# Designing a nanobody against an HxlR-type protein

The target is a bacterial HTH hxlR-type domain-containing protein.

Target sequence: MPKKKASPKWRSGCPLNASVEILGDRWSLLIIRDMMLRGFRTYKEFLESYEKIATNILADRLRKLIAHGIITTERDPSDGRKLIYSLTPKGIDLAPVLTEMVLWAAGHEHTDNQALVRQIQKDKEQFLAAVRQRLTETRQTIGNKFRGTTRTSPDVRRVGPALP

Starting nanobody, numbered sequentially along the chain: EVQLVESGGGLVQPGGSLRLSCAASGSTFSLYNMAWYRQAPGKGRELVAGITRDFWTEYADSVKGRFTISRDNAKNTLYLQMNSLRPEDTAVYYCAFGPTVGRGGGSYDYWGQGTLVTVSS

Modelled complex:
Amino acid sequence: MPKKKASPKWRSGCPLNASVEILGDRWSLLIIRDMMLRGFRTYKEFLESYEKIATNILADRLRKLIAHGIITTERDPSDGRKLIYSLTPKGIDLAPVLTEMVLWAAGHEHTDNQALVRQIQKDKEQFLAAVRQRLTETRQTIGNKFRGTTRTSPDVRRVGPALP
Amino acid sequence: EVQLVESGGGLVQPGGSLRLSCAASGSTFSLYNMAWYRQAPGKGRELVAGITRDFWTEYADSVKGRFTISRDNAKNTLYLQMNSLRPEDTAVYYCAFGPTVGRGGGSYDYWGQGTLVTVSS
């Protein structure tokens, strides 16, 4: 064999099959949904999925999403055991895919989250542009936060959780 | 810096309706995930409804179908439409804003002062 870098072996070369092998389980797209639409970034947050993902499945799926370059992880230098997960540009490019799945399911099944569906239907391209921009800014903010580890208390007066 | 002011609370009979508003100061309203929480006397603060900056919504089971959360980014205002009110909905209602990460009561960085809703005949 000539010197070739090994490629992942797909069951077939069809791009849809490649997508299914990466994302075609009950959890991977929901993890991505929670990152995109609910702002989840930590292992403990992912455990709060509406669908109640088990810990062993979550650990496995996060590892696989990292291996496929969809997400990355960084340690929080100020809390050395805390991992922060972010979507890569490859992961952010799944936003149109997720959006079309949402629209398809809402059109054919009884589902919730009509505010999301209406926002997408109003102007899909604007919705996608806004999502991509926010996800890109989030990656940049997370990188900046953990590069220097400096923390500043907010200057805003707050009503604490216990205040009536 | 964000300051939040709730309004729209009051006394209402069972079966009635109220619309709560949460006006926010600042130019970053569209960047926040938002929620309504409530706290009845002697009880802990509980999530009522949430809406992300991408318009994903969630509701506590006890209010699903009766309450509707919405946001108007142009007016910097978060709303809660409360229909078919019950005595157990009596509580102080708080709006809460959080950054792109975090959720639940401990995950939100900014809270309003609260508005009282009383449902009583």

Every structure and binding outcome here is predicted by computation, not measured.

## 1. W56Y/P99D

The binder's Trp56, in CDR2, lies against the target's Arg33, Leu37, Arg38, Tyr50, Asn113 and Leu116 and hydrogen-bonds to Tyr50. Pro99, in CDR3, has no stable contact. In choosing what to keep, should we expect weaker binding from W56Y/P99D than from the starting design?

No, it should bind better, and it becomes the parent, the design that further swaps build on. The pose shifts, and Tyr56 keeps the packing except against Leu116 but drops the hydrogen bond. Asp99 has no stable partner, so the contacts leave the gain unexplained.

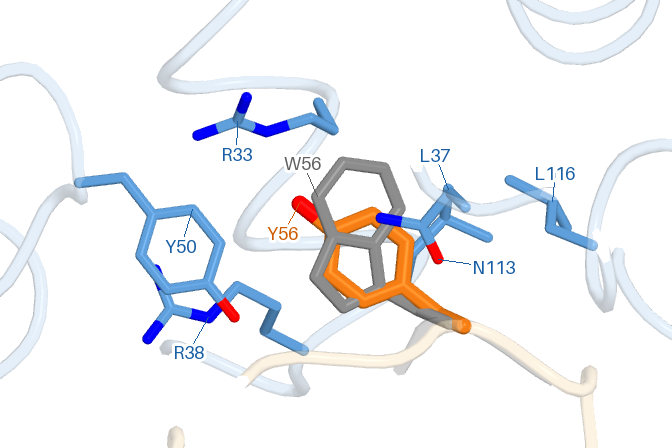
W56Y, with the old side chain gray, the new one orange and the target's Arg33, Leu37, Arg38 and Tyr50 blue. Here and below, any dashes link polar atoms that lie close in one sampled model; the text goes by what most predictions agree on, which may be fewer bonds.

## 2. D54F/F55Y/V101A

The binder's Asp54 touches the target's Phe127 and pairs with Arg134. Phe55 meets Ala115, Gln119 and the Leu116 backbone, while Val101 grazes Arg41. Is this variant predicted to be worse at binding than the parent?

No, it is far better and is carried forward. In a shifted pose, Phe54 packs against the target's Leu37, Phe127, Ala130, Val131 and Arg134, a largely nonpolar patch that probably suits a ring better than a charge. The binder's Asp99 takes over the Arg134 salt bridge, Tyr55 keeps its predecessor's contacts, and Ala101 bonds backbone to backbone with the target's Arg38. No swap can claim the gain alone.

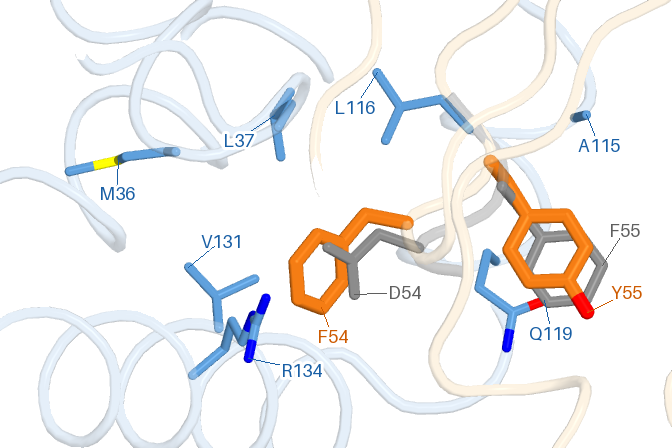
D54F/F55Y near the target's Leu37, Ala115, Gln119, Val131 and Arg134.

## 3. T52V/G104D

The binder's Thr52 rests on the target's Leu37 and Arg38 and hydrogen-bonds to the Leu37 backbone. Gly104 bonds through its backbone to the target's Glu48. Does T52V/G104D compromise predicted recognition?

Yes, severely: no reliable pose emerges, and the parent stays. Valine lacks threonine's hydroxyl, and aspartate brings negative charge toward Glu48. Either could be responsible.

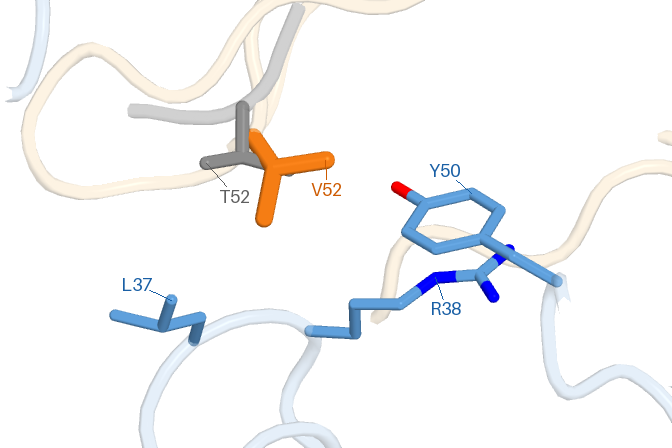
T52V beside the target's Leu37, Arg38 and Tyr50.

## 4. R53E/Y56Q

The binder's Arg53 leans on the target's Arg134 despite their like charges. Tyr56 covers the target's Arg33, Leu37, Arg38 and Asn113, hydrogen-bonding to Arg33. Should we expect weaker binding than the parent's?

Yes, it should bind worse. Glu53 forms a salt bridge with Arg134 and Gln56 bonds to Asn113, but the pose moves, Arg33 is released, and the binder's Tyr55 and Thr57 each lose a backbone hydrogen bond. Losing the ring may outweigh the better charge match.

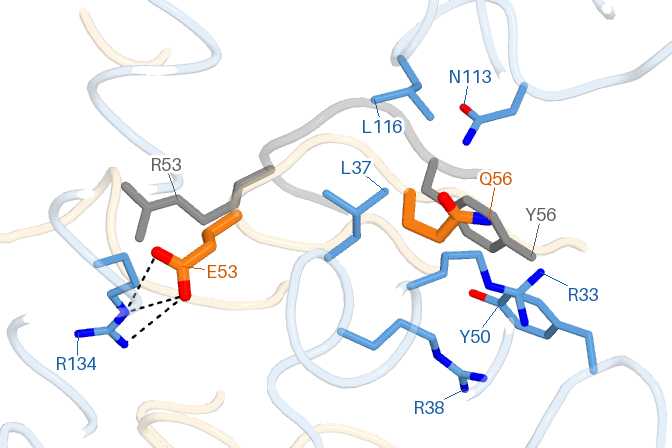
R53E/Y56Q with the target's Arg33, Leu37, Arg38, Asn113 and Arg134.

## 5. F54V/Y59V/T100E

The binder's Phe54 covers the target's nonpolar patch, and Tyr59 has no regular partner. Thr100 touches the target's Phe40 and Glu45 and bonds to Arg41 and the Gly39 backbone. Is the variant predicted to bind worse?

Yes, far worse, with no dependable pose. Valine may be too small for the patch, and Glu100 may repel Glu45.

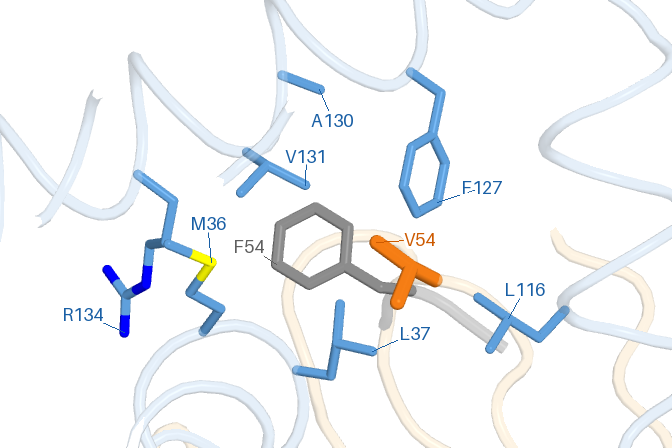
F54V, laid onto the parent's pose, near the target's Leu37, Phe127 and Val131.

## 6. T100S/G104N

The binder's Thr100 contacts the target's Gly39, Phe40, Arg41 and Glu45, and Gly104 bonds to Glu48. Does this pair of swaps compromise modelled recognition?

No, recognition improves, making this the parent. Ser100 hydrogen-bonds to Glu45, while Asn104 only brushes the target's Lys44 and Glu48. The serine bond may help, but these sparser contacts do not readily explain the gain.

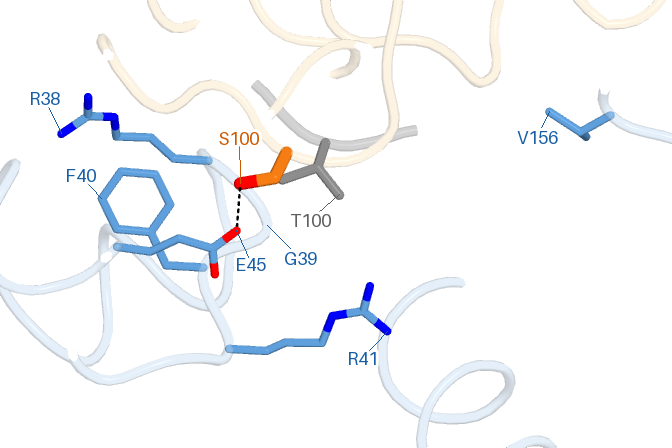
T100S among the target's Gly39, Phe40, Arg41 and Glu45.

## 7. Y55E/D99E

The binder's Tyr55 packs against the target's Ala115 and Gln119 and bonds to the Leu116 backbone. Asp99 pairs with the target's Arg134. Should this variant bind worse than the parent?

Yes, the prediction is far worse. Glu55 has no lasting contact, and Glu99 merely grazes the target's Arg41. Losing both the ring's packing and the salt bridge probably unseats the binder.

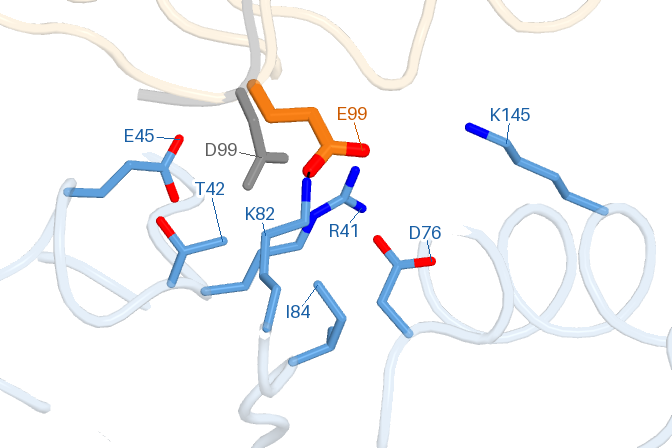
D99E, with the old binder laid onto the new pose, near the target's Arg41, Thr42 and Glu45.

## 8. F54G/Y55F/E58N

The binder's Phe54 occupies the nonpolar patch, and Tyr55 lies along the target's Ala115, Leu116 and Gln119. Glu58 pairs with the target's Arg38 and bonds to Tyr50. Is predicted binding worse?

Yes, by a wide margin. Phe55 still packs, but Gly54 makes only a backbone bond to the target's Leu37, and Asn58 loses touch. As the pose shifts, the binder's Thr57 releases the target's Asn113. The missing ring and charge are the likeliest causes.

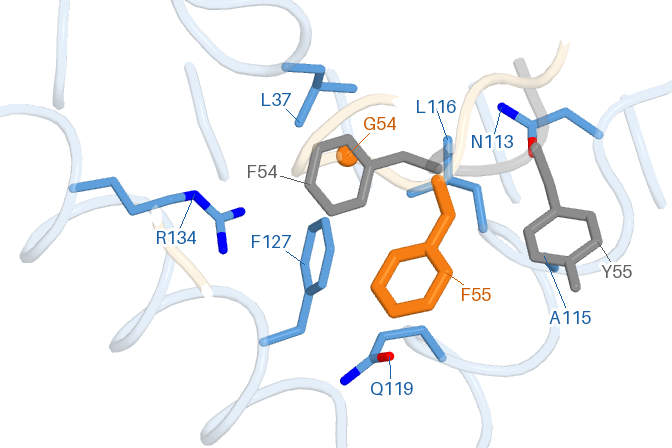
F54G/Y55F near the target's Leu37, Leu116, Gln119 and Phe127.

## 9. N33Q/T57R/D99N

The binder's Asn33, in CDR1, skims the target's Arg38. Thr57 bonds to the target's Asn113 through backbone and side chain, and Asp99 pairs with Arg134. Do these swaps compromise predicted recognition?

Yes, badly, leaving no credible pose. Arginine may be too bulky for the Asn113 contact, and neutral Asn99 cannot form a salt bridge.

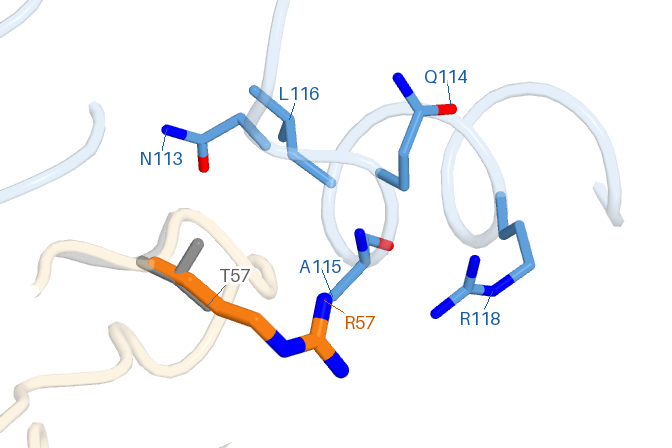
T57R, laid onto the parent's pose, near the target's Asn113, Gln114 and Arg118.

## 10. N33G/Y56N/S100N

The binder's Asn33 lightly touches the target's Arg38, Tyr56 spans Arg33, Leu37, Arg38, Tyr50 and Asn113, and Ser100 bonds to Glu45. Should we expect weaker binding?

Yes, far weaker, and the pose is uncertain. Asparagine probably covers too little of the surface under Tyr56, though the other swaps may contribute.

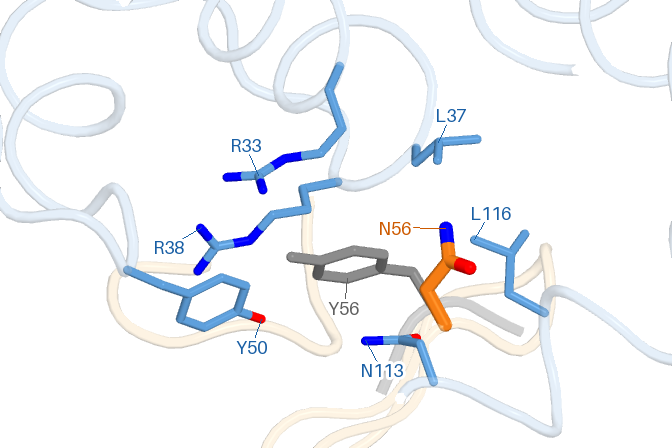
Y56N, laid onto the parent's pose, among the target's Arg33, Leu37, Arg38 and Tyr50.

## 11. N33G/Y56H

Now the binder keeps Ser100, while giving up Asn33 beside the target's Arg38 and the broad packing of Tyr56. Is this variant predicted to be worse than the parent?

Yes, far worse, again without a trustworthy pose. Histidine's smaller, more polar ring may be inadequate, but both this trial and the previous one include N33G, which could be the cause instead.

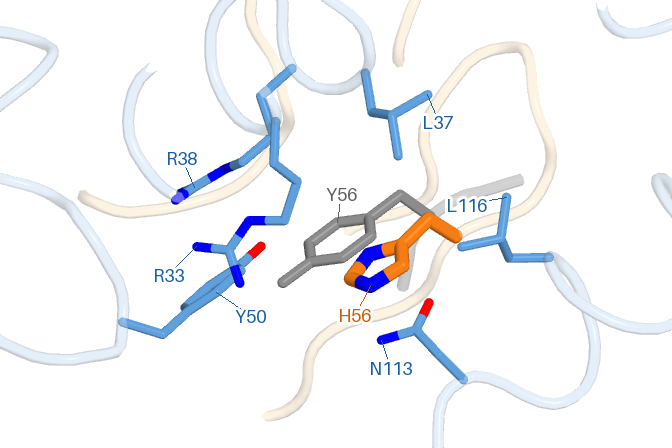
Y56H, laid onto the parent's pose, among the target's Arg33, Leu37, Arg38 and Tyr50.

## 12. Y56F/E58D/Y110L

Besides packing, the binder's Tyr56 bonds to the target's Arg33. Glu58 engages the target's Arg38 and Tyr50, and Tyr110, in CDR3, touches Val156 and Arg157. Is modelled recognition compromised?

Yes, and the parent stands. In a shifted pose, Phe56 packs broadly but cannot make the Arg33 bond, Asp58 touches only Tyr50, and Leu110 finds no partner. Any of these losses could matter.

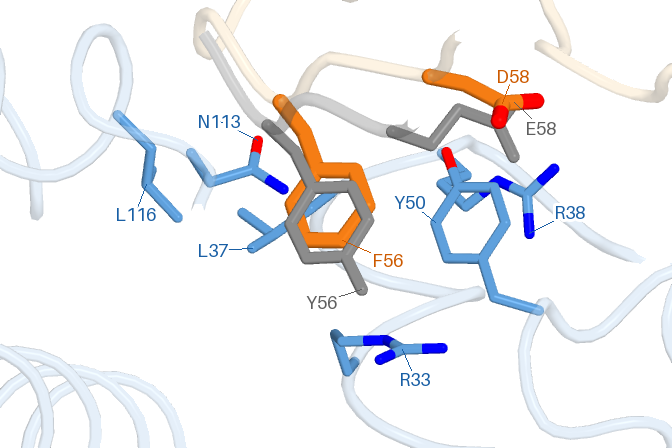
Y56F/E58D beside the target's Arg33, Arg38 and Tyr50.

## 13. Y55H/G102D

The binder's Tyr55 contacts the target's Ala115, Leu116 and Gln119, while Gly102 is at the edge of the target's Phe40 and Glu48. Should the variant bind worse?

Yes, it is predicted to bind far worse. His55 preserves the contacts, but Asp102 presses against Phe40 and Glu48 and comes close to the target's Glu45. Repulsion from this acidic surface is a plausible explanation, though untested alone.

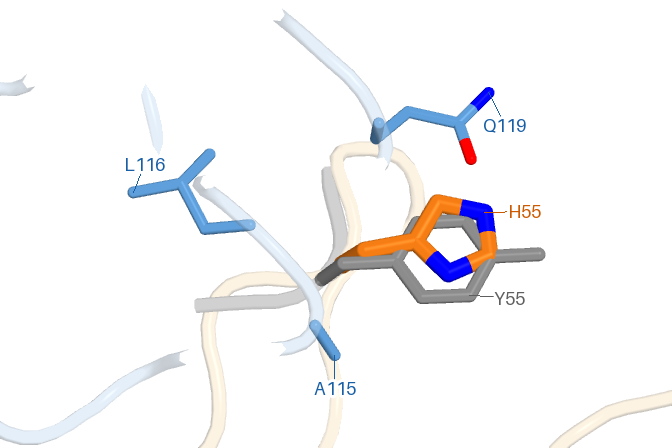
Y55H beside the target's Ala115, Leu116 and Gln119.

## 14. R53F/D99T

The binder's Arg53 and Asp99 both meet the target's Arg134, one by packing and one by a salt bridge. Is R53F/D99T worse at binding in the prediction?

Yes, far worse. Phe53 packs on the target's Val131 and Arg134, but Thr99 holds Arg134 only through a backbone bond. The pose shifts, and the binder's Thr52 loses its bond to the target's Leu37. The new packing apparently cannot offset these losses.

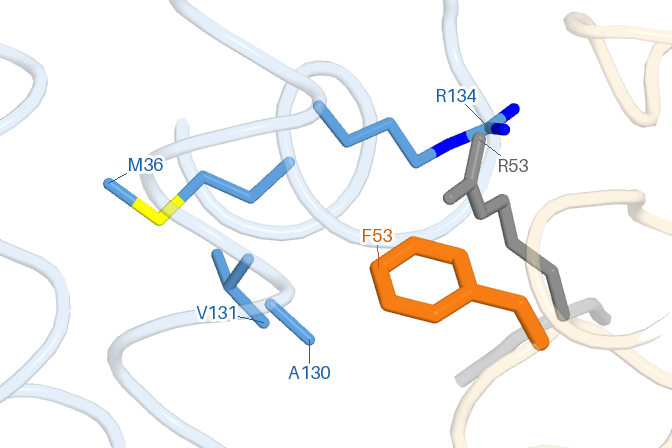
R53F near the target's Ala130, Val131 and Arg134.

## 15. T52S/E58D/G106D

The binder's Thr52 bonds to the target's Leu37 backbone, Glu58 engages Arg38 and Tyr50, and Gly106, in CDR3, has no consistent contact. Do these swaps compromise predicted recognition?

No, it improves, and the variant becomes the parent. Ser52 keeps the Leu37 bond, and this time Asp58 keeps the Arg38 salt bridge. Asp106 adds a salt bridge with the target's Lys44, and the binder's framework Lys64 bonds to Tyr50. The added charge pair may help, although no trial isolates it.

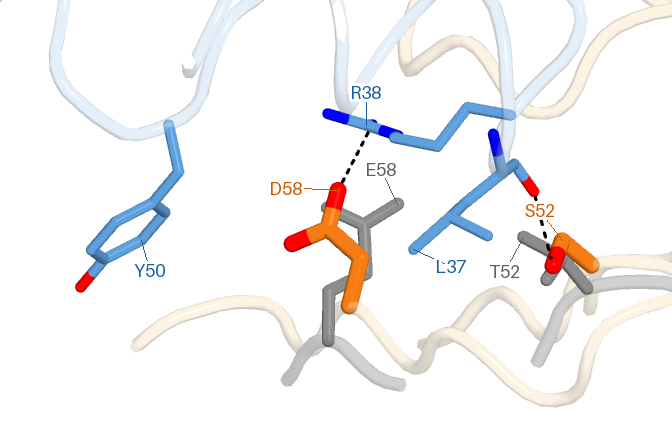
T52S/E58D beside the target's Leu37, Arg38 and Tyr50.

## 16. Y32K/N104S

The binder's Tyr32, in CDR1, has no persistent contact, and Asn104 now bonds through its backbone to the target's Glu48. Should we expect weaker binding?

No, it should be about the same, so the parent stays. Although the pose shifts, Lys32 remains unengaged and Ser104 keeps the bond, which needs no particular side chain.

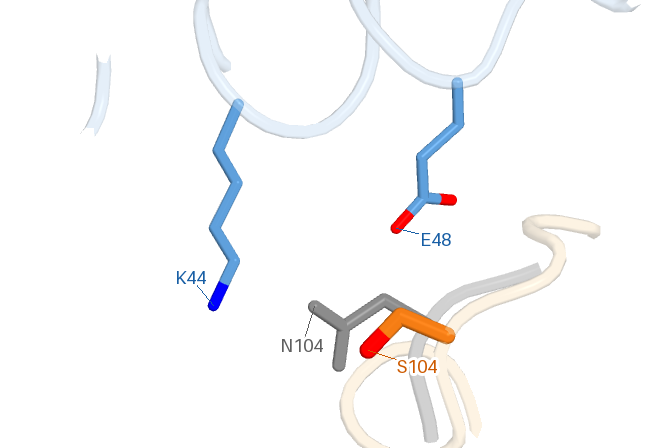
N104S near the target's Lys44 and Glu48.

## 17. Y32L/Y55F/N104G

The binder's Tyr32 is unengaged, Tyr55 meets the target's Ala115, Leu116 and Gln119, and Asn104 bonds to Glu48. Is the variant predicted to bind worse?

No, the two are comparable, and the parent is kept. The pose shifts and the binder's Asp106 nears the like-charged Glu48, but Phe55 and Gly104 preserve their contacts, and Leu32 makes none. The hydroxyl at position 55 appears dispensable.

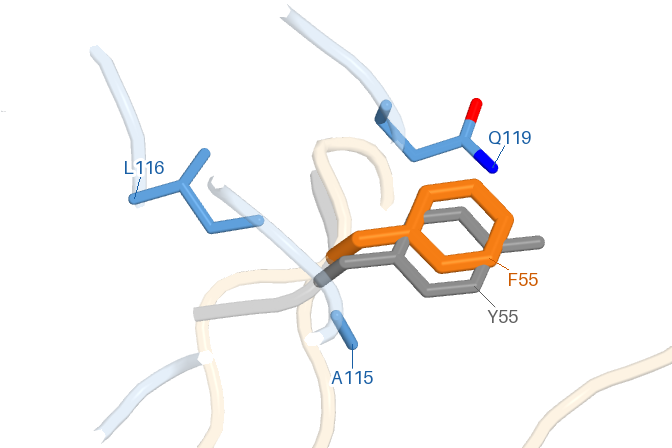
Y55F beside the target's Ala115, Leu116 and Gln119.

## What this target wants

The best design comes from trial 15 and is predicted to bind far better than the start. It carries T52S/D54F/F55Y/W56Y/E58D/P99D/T100S/V101A/G104N/G106D.

Final sequence: EVQLVESGGGLVQPGGSLRLSCAASGSTFSLYNMAWYRQAPGKGRELVAGISRFYYTDYADSVKGRFTISRDNAKNTLYLQMNSLRPEDTAVYYCAFGDSAGRNGDSYDYWGQGTLVTVSS

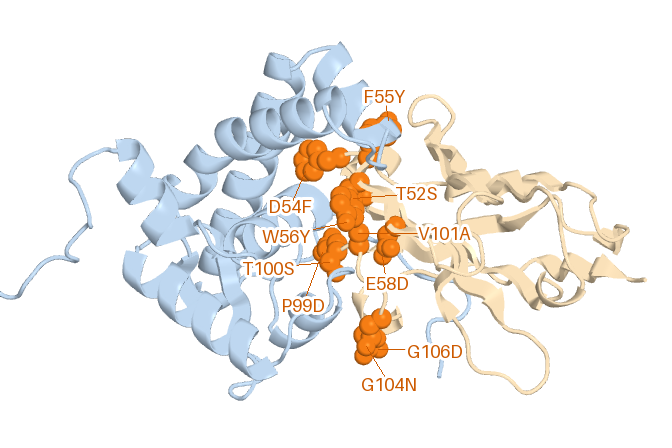
The final complex, with the target pale blue, the binder pale orange and side chains that differ from the start as orange spheres.

The predictions favor three aromatic residues in the binder's CDR2: Phe54 on the target's patch around Leu37, Phe127 and Val131, tyrosine or phenylalanine at 55 against Ala115 and Gln119, and Tyr56 against Arg33, Arg38 and Asn113. Beside them, a small hydroxyl side chain at 52 bonds to the target's Leu37 backbone, and Thr57 holds Asn113.

They also favor acids at binder positions 58, 99 and 106, facing the target's Arg38, Arg134 and Lys44. In CDR3, small Ser100 and Ala101 fit against the target's Glu45 and Arg38, while position 104 accepts glycine, serine or asparagine.

The predictions argue against shrinking the rings at 54 to 56, replacing Asp99, or placing acids at binder positions 100, 102 or 104, near the target's Glu45 and Glu48. Every trial combines swaps, so these preferences remain inferences.